Nanobody design against the twitching motility protein PilT

The target is PilT from Chloroflexota, possibly a single domain of the protein: MANYIVDASIVIEYLITGPYTPNVQAFFNQITNADRLTVPEFCLLECTNVIWKQVRFSGMSRGDAEELLWVLRTLKLRRAPMKRLLDRALDIALNNTLAVYDSGYVALALHYGYPLISIDQPQIRAATAEGVTLIPVSHFK

The starting binder is a 115-residue nanobody (VHH): EVQLVESGGGLVQTGDSLRLSCAASGSTISGLDIAWFRQAPGKQRELVARVEDDDSTDYADFAKVRFTISRDTAKQTVYLQMSSLRPEDTAVYYCAVGFLYKTYWGQGTQVTVSS

Co-folded model of the target and the binder:
Amino acid sequence: MANYIVDASIVIEYLITGPYTPNVQAFFNQITNADRLTVPEFCLLECTNVIWKQVRFSGMSRGDAEELLWVLRTLKLRRAPMKRLLDRALDIALNNTLAVYDSGYVALALHYGYPLISIDQPQIRAATAEGVTLIPVSHFK
Amino acid sequence: EVQLVESGGGLVQTGDSLRLSCAASGSTISGLDIAWFRQAPGKQRELVARVEDDDSTDYADFAKVRFTISRDTAKQTVYLQMSSLRPEDTAVYYCAVGFLYKTYWGQGTQVTVSS
Repeated sequence: MANYIVDASIVIEYLITGPYTPNVQAFFNQITNADRLTVPEFCLLECTNVIWKQVRFSGMSRGDAEELLWVLRTLKLRRAPMKRLLDRALDIALNNTLAVYDSGYVALALHYGYPLISIDQPQIRAATAEGVTLIPVSHFK
Repeated sequence: EVQLVESGGGLVQTGDSLRLSCAASGSTISGLDIAWFRQAPGKQRELVARVEDDDSTDYADFAKVRFTISRDTAKQTVYLQMSSLRPEDTAVYYCAVGFLYKTYWGQGTQVTVSS
């Protein structure tokens, strides 16, 4: 049984093809029903906003966006409440010059003691500085 | 591995009803997110209806009044009951299921609505 904190960048790379999509697909292919993927409670809304941007600014059709949203909702992601982690998320953000939303993932990884998987370089640097175990996405192939 | 086979499509007249079936094998469909999509010629695939892991349902605007999605776990089948069919409902209808971070698609069933 493996436990991961999954950054929105990984979920988005799965939904919208990018340079790391093959690695992210390989990661998800290795996850079993006994494994746990955990995200902050706001992650799904963050990903939905990215889908919205694809329609507004990148020419994605409404039908394609609705399909991606359905796929997003089918992902077995455990949503963690963030109220108790706000102080830690703020400290991480201030100490590392990182957006609070990105710092929330780092705070969650520290709280559970789970490794973080991400392709967001500023977040990866902050996670390293905070002592979070990182799993490089390139490890999956 | 989940396999999905749609059936129940055909040629019908405007105003008719039709029930599509999606037979699943390889896993129970209880507690899974399942949806019907459709794709008309020359158009993008679009969501029609979904049933979520908690059995709640949701529908595209064009389907809200006329279509009903349901799941029968004993038969391992998802249904789309379509009523008051219109020529613009002509499309290939696909069922899809999300399982273990993968989306599985059926091959589709053709629905053709004549005026």

The site centres on a target helix carrying Glu67, Trp70, Val71, Arg73 and Thr74. Beside it lies a largely hydrophobic patch formed by target Phe28, Ile31, Leu37 and the loop from Leu75 to Leu77. The starting nanobody surrounds Trp70 with side chains from its framework and all three CDRs, and sets its CDR3 Tyr101 against the patch. Binder Arg45 and Glu52 form salt bridges with target Glu67 and Arg73, respectively.

Residues are numbered sequentially along each chain, not by an antibody scheme. All structures and binding outcomes here are computed, and none is measured. Each step edits the current lead, initially the starting nanobody.

Step 1. D33G/I34Y/E52T changes two CDR1 residues and one in CDR2. Binder Asp33 rests against target Thr74, Ile34 grazes target Trp70, and Glu52 pairs with target Arg73. Versus the current lead, the variant is predicted to bind far worse. It has no reliable pose, so its contacts cannot be read. Losing the salt bridge, loosening the backbone with glycine and adding bulk at 34 are all plausible costs, but this step cannot separate them.

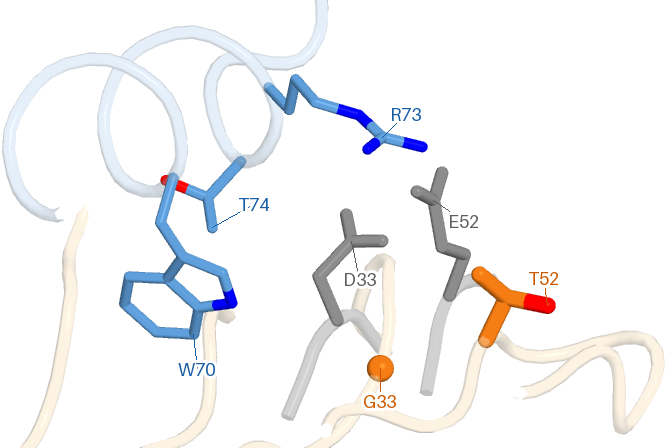
D33G and E52T with target Trp70, Arg73 and Thr74, showing old side chains in gray, new ones in orange and target residues in blue. These views use one predicted model apiece and draw its polar contacts as dashes; the text follows the consensus of the predictions, so the two can differ.

Step 2. I34L swaps the CDR1 isoleucine, which only brushes target Trp70, for its isomer. The edit is expected to weaken binding, and the model cannot place the nanobody with confidence. So marginal a contact does not explain this result for a conservative change. The starting design remains the lead.

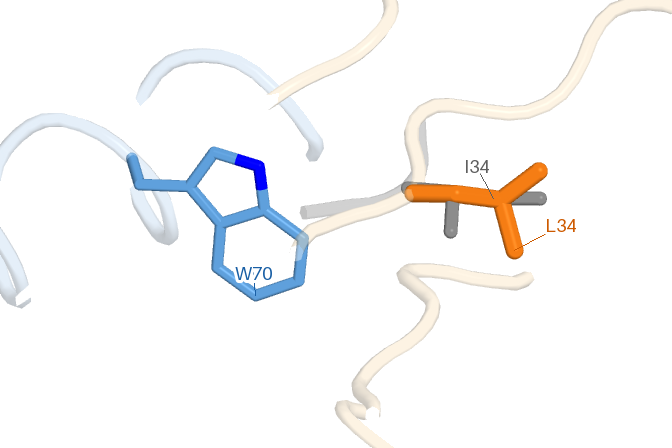
I34L with target Trp70.

Step 3. V97T puts a hydroxyl in place of a methyl on a CDR3 residue that hardly reaches target Trp70. In this variant, predicted recognition of the target is about equal to that of the current lead. Threonine makes the same faint contact, probably because it has much the same shape as valine. The edit is not kept.

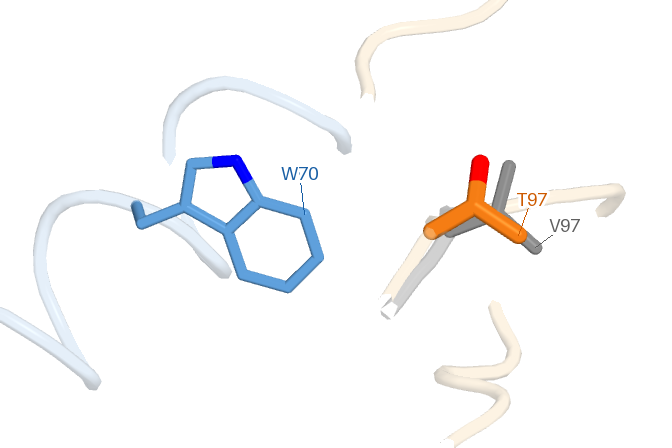
V97T with target Trp70.

Step 4. Consider Y101M, in CDR3. Binder Tyr101 lies against target Phe28, Ile31, Leu37, Leu75 and Lys76, and hydrogen-bonds to the Lys76 backbone, while its own backbone bonds to target Tyr14. The edit is predicted to help binding greatly, and the variant becomes the current lead. Met101 gives up the bond to Lys76 but keeps the other contacts and also reaches target Leu77. Next door, binder Leu100 gains a contact with target Thr32 and a backbone-to-backbone hydrogen bond with Lys76. A long, flexible, nonpolar side chain probably fits this patch better than a rigid ring, letting the loop settle against the target.

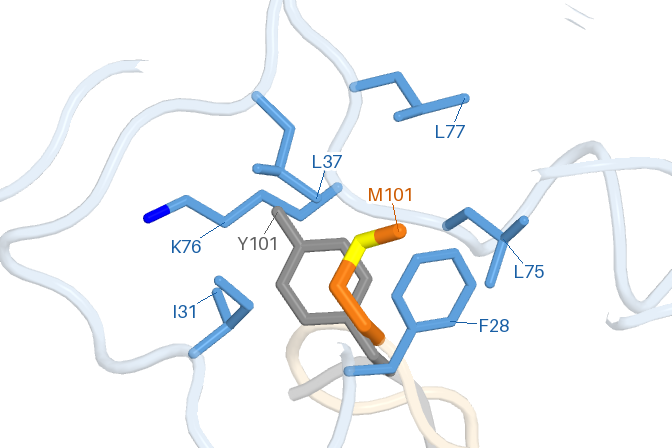
Y101M with target Phe28, Ile31, Leu37, Leu75, Lys76 and Leu77.

Step 5. A96F enlarges an alanine at the base of CDR3 that sits against target Trp70. Versus the current lead, it is predicted to bind far worse, and no dependable pose emerges. The methyl group is already in contact with the indole, so a phenyl ring probably takes up the room that Trp70 needs. The edit is dropped.

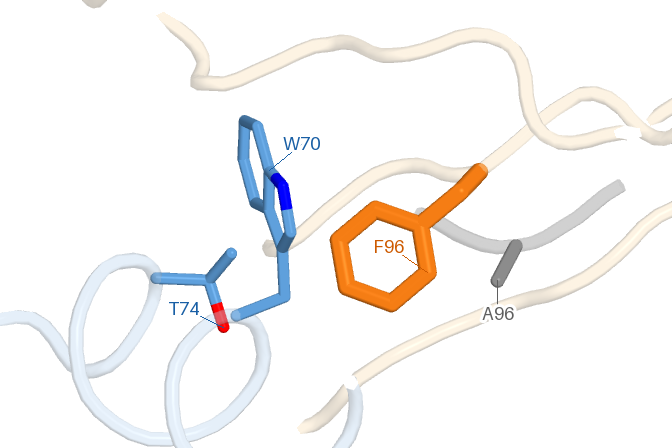
A96F with target Trp70 and Thr74.

Step 6. D33Q replaces the CDR1 aspartate touching target Thr74 with a longer, neutral amide. It is expected to leave binding about as is. Gln33 keeps that contact and adds a hydrogen bond to the backbone of target Arg73. The new bond may do little more than replace bonds to water, and the negative charge appears dispensable here. The lead keeps Asp33.

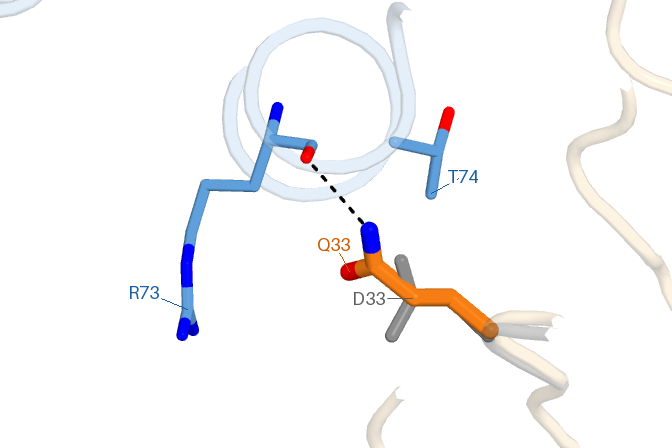
D33Q with target Arg73 and Thr74.

Step 7. D58G removes the side chain of a CDR2 aspartate that has no persistent contact with the target. In this variant, predicted recognition is improved over the current lead, and the edit is carried forward. Gly58 makes no lasting contact either, so the interface does not explain the gain. An indirect effect of backbone freedom or charge is possible.

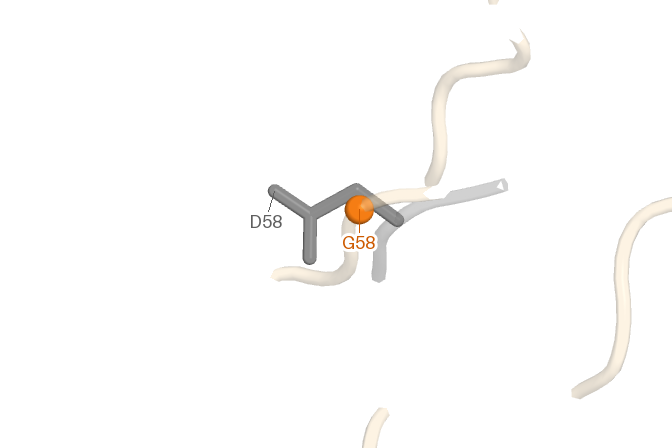
D58G, with no target residue close enough to be drawn.

Step 8. Take A35P/L100I/T103I. Binder Ala35 in CDR1 and Thr103 in CDR3 both touch target Trp70, while Leu100 lies along target Thr32, Asn33 and Lys76. The combination is predicted to hurt binding badly and is dropped. Pro35 still meets Trp70, and Ile103 adds target Val71. Ile100 trades its packing against Lys76 for target Ile31 but retains the backbone bond. Binder Asp33 leaves target Thr74 for a salt bridge with Arg73, binder Arg50 loses Trp70, and Met101 loses its bond to target Tyr14. These scattered changes suggest a shifted fit. Proline could distort the strand at 35, but no edit is isolated.

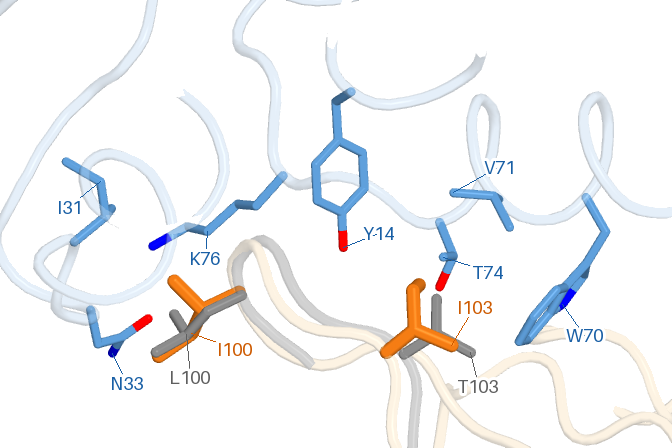
L100I and T103I with target Tyr14, Ile31, Asn33, Trp70, Val71, Thr74 and Lys76.

Step 9. F99V/K102R/T103V changes three CDR3 residues. Binder Phe99 has no consistent target contact, Lys102 touches target Asn29, and Thr103 touches target Trp70. Versus the current lead, the variant is predicted to bind better, and all three edits are carried forward. Val99 also stays clear of the target, Arg102 adds a hydrogen bond to Asn29, and Val103 meets both Trp70 and target Val71. Arginine offers more donors to an amide, and valine suits nonpolar neighbours. Either could contribute, but the gain belongs to the set as a whole.

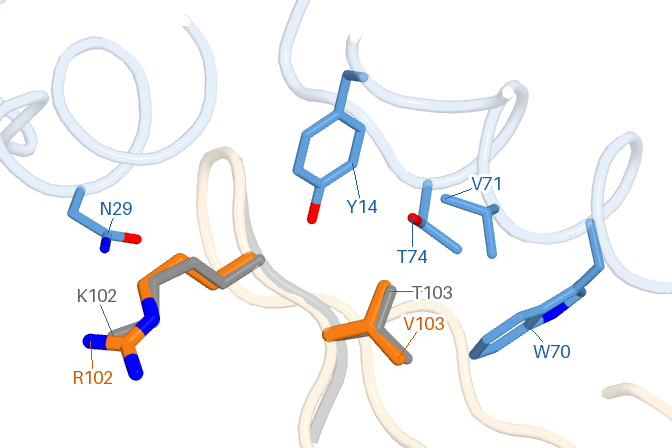
T103V and K102R with target Tyr14, Asn29, Trp70, Val71 and Thr74.

Step 10. E52D/A96W/L100F alters three interface residues. Binder Glu52 pairs with target Arg73, Ala96 abuts target Trp70, and Leu100 touches target Thr32 and Asn33 while bonding to the Lys76 backbone. The combination is expected to weaken binding severely, and the lead stands. The model finds no convincing pose. Crowding at 96 is a likely cause, since phenylalanine alone there has a similar effect in step 5. The shorter acid at 52 and the ring at 100 cannot be judged separately.

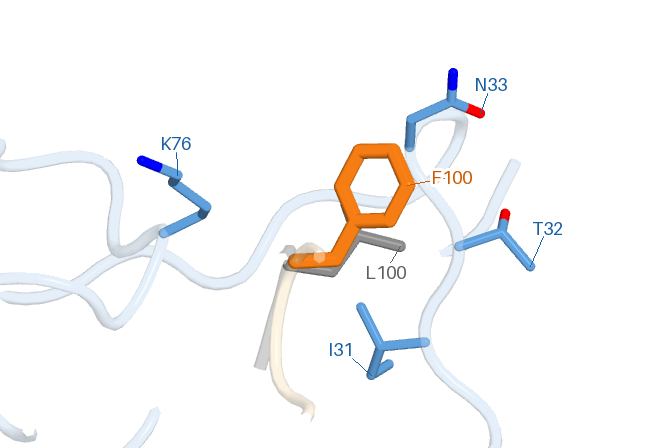
L100F with target Ile31, Thr32, Asn33 and Lys76.

Step 11. I34F places an aromatic ring at the CDR1 position where isoleucine skims target Trp70. In this variant, predicted recognition is about equal to that of the current lead, so Ile34 stays. Phe34 is just as peripheral to the interface. Since leucine fares worse in step 2, though on an earlier lead, size alone does not account for this position's preferences.

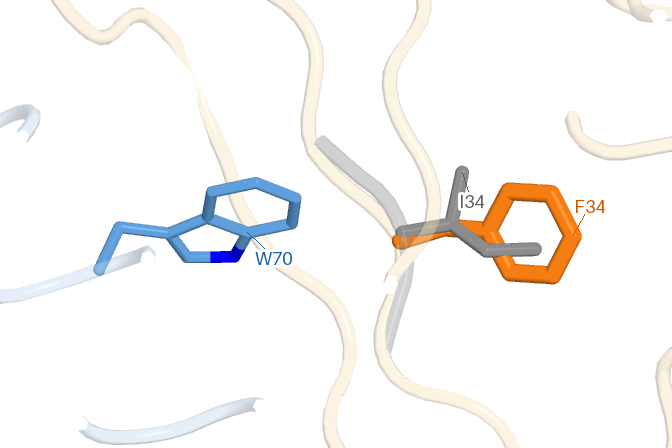
I34F with target Trp70.

Step 12. Consider D33M/A96S/V103T. Binder Asp33 touches target Thr74, Ala96 touches target Trp70, and Val103 touches Trp70 and Val71. The set is predicted to hurt binding and is not kept. Met33 meets Trp70 and target Arg73 instead of Thr74. Ser96 stays against Trp70 and hydrogen-bonds to it, while Thr103 exchanges its nonpolar contacts for a hydrogen bond to Thr74. Binder Trp105 gains contact with Trp70, and Arg102 no longer packs against target Asn29. The new hydrogen bonds may not repay the cost of burying hydroxyls in a nonpolar area, although the methionine could also be responsible.

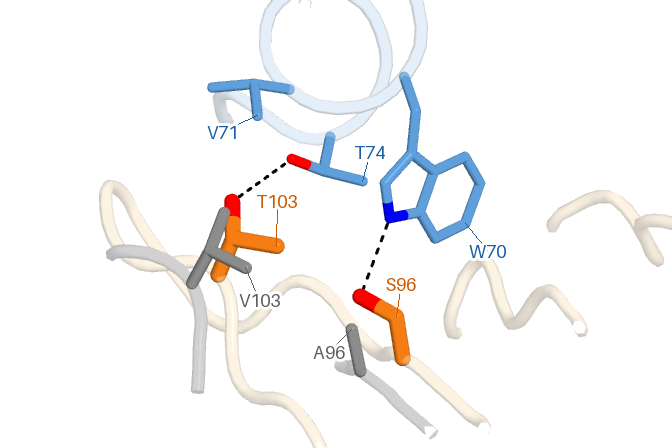
V103T and A96S with target Trp70, Val71 and Thr74.

Step 13. D33E/M101F/R102K changes one CDR1 residue and two in CDR3. Binder Asp33 rests against target Thr74, Met101 occupies the hydrophobic patch, and Arg102 hydrogen-bonds to target Asn29. Versus the current lead, the variant is predicted to bind worse, and it is set aside. Glu33 reaches target Arg73 as well as Thr74, and Phe101 reproduces methionine's contacts. Lys102 loses the hydrogen bond and only grazes Asn29 and target Tyr14. That is the clearest loss, but a stiffer ring at 101 or the longer acid at 33 may also matter.

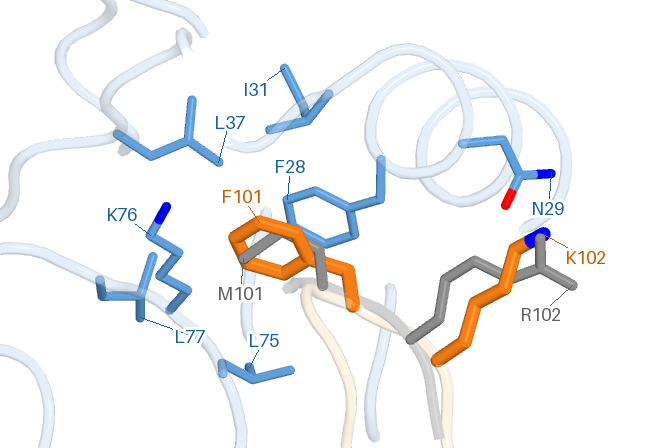
M101F and R102K with target Phe28, Asn29, Ile31, Leu37, Leu75, Lys76 and Leu77.

Step 14. M101V puts a short, branched side chain in place of the CDR3 methionine that spans target Phe28, Ile31, Leu37, Leu75, Lys76 and Leu77. It is expected to weaken binding sharply, so Met101 stays. Val101 retains only Phe28, Ile31 and Leu75, and its backbone no longer bonds to target Tyr14. Hydrophobicity is apparently not enough without the length to reach across the patch.

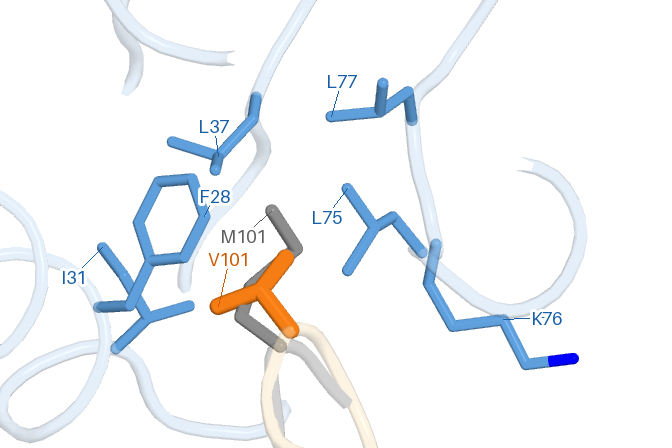
M101V with target Phe28, Ile31, Leu37, Leu75, Lys76 and Leu77.

Step 15. A35W replaces the CDR1 alanine beside target Trp70 with another tryptophan. In this variant, predicted recognition is far poorer than in the current lead, and the edit is dropped. Trp35 still touches Trp70, as binder Trp105 now does, and binder Gln44 gains a hydrogen bond to target Ser61. However, binder Asp33 loses target Thr74 and Arg50 loses Trp70. The large ring probably props the CDR1 and CDR2 side of the nanobody away from the helix.

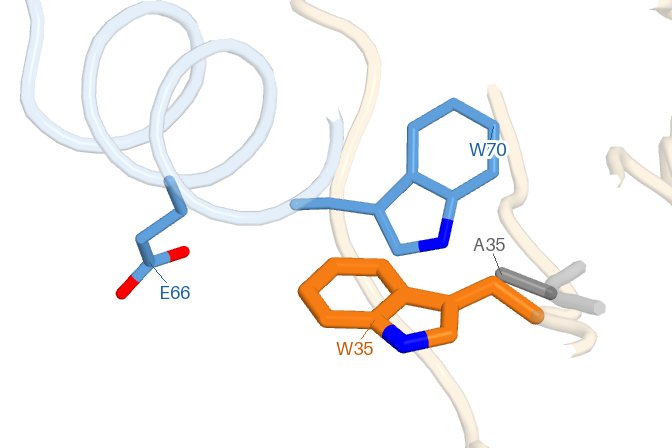
A35W with target Glu66 and Trp70.

The best design overall is the step 9 lead, D58G/F99V/Y101M/K102R/T103V. It has a confidently modelled interface and is predicted to bind far better than the start.

Final sequence: EVQLVESGGGLVQTGDSLRLSCAASGSTISGLDIAWFRQAPGKQRELVARVEDDDSTGYADFAKVRFTISRDTAKQTVYLQMSSLRPEDTAVYYCAVGVLMRVYWGQGTQVTVSS

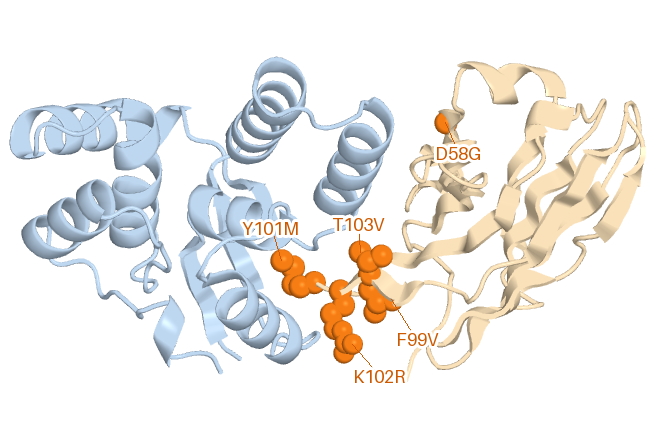
The final complex, with the target in pale blue, the binder in pale orange and side chains that differ from the start as orange spheres.

For this target, the predictions favor a long, flexible, nonpolar side chain at binder position 101, with methionine the best of those tried. It covers the patch around target Phe28, Ile31 and Leu75, while the backbones of binder residues 100 and 101 bond to target Lys76 and Tyr14. They also favor a snug seat for target Trp70, with small alanines at binder 35 and 96 among Phe37, Arg50 and Val103. Val103 and the hydrogen-bonding Arg102 are supported only as a set with Val99, and Gly58 helps for reasons the contacts do not show. The final model retains the salt bridges from binder Arg45 and Glu52 to target Glu67 and Arg73, though neither is tested alone.

The predictions disfavor bulky rings at binder 35 or 96, a short side chain at 101 and leucine at 34. An added hydrogen bond does not by itself signal better predicted binding.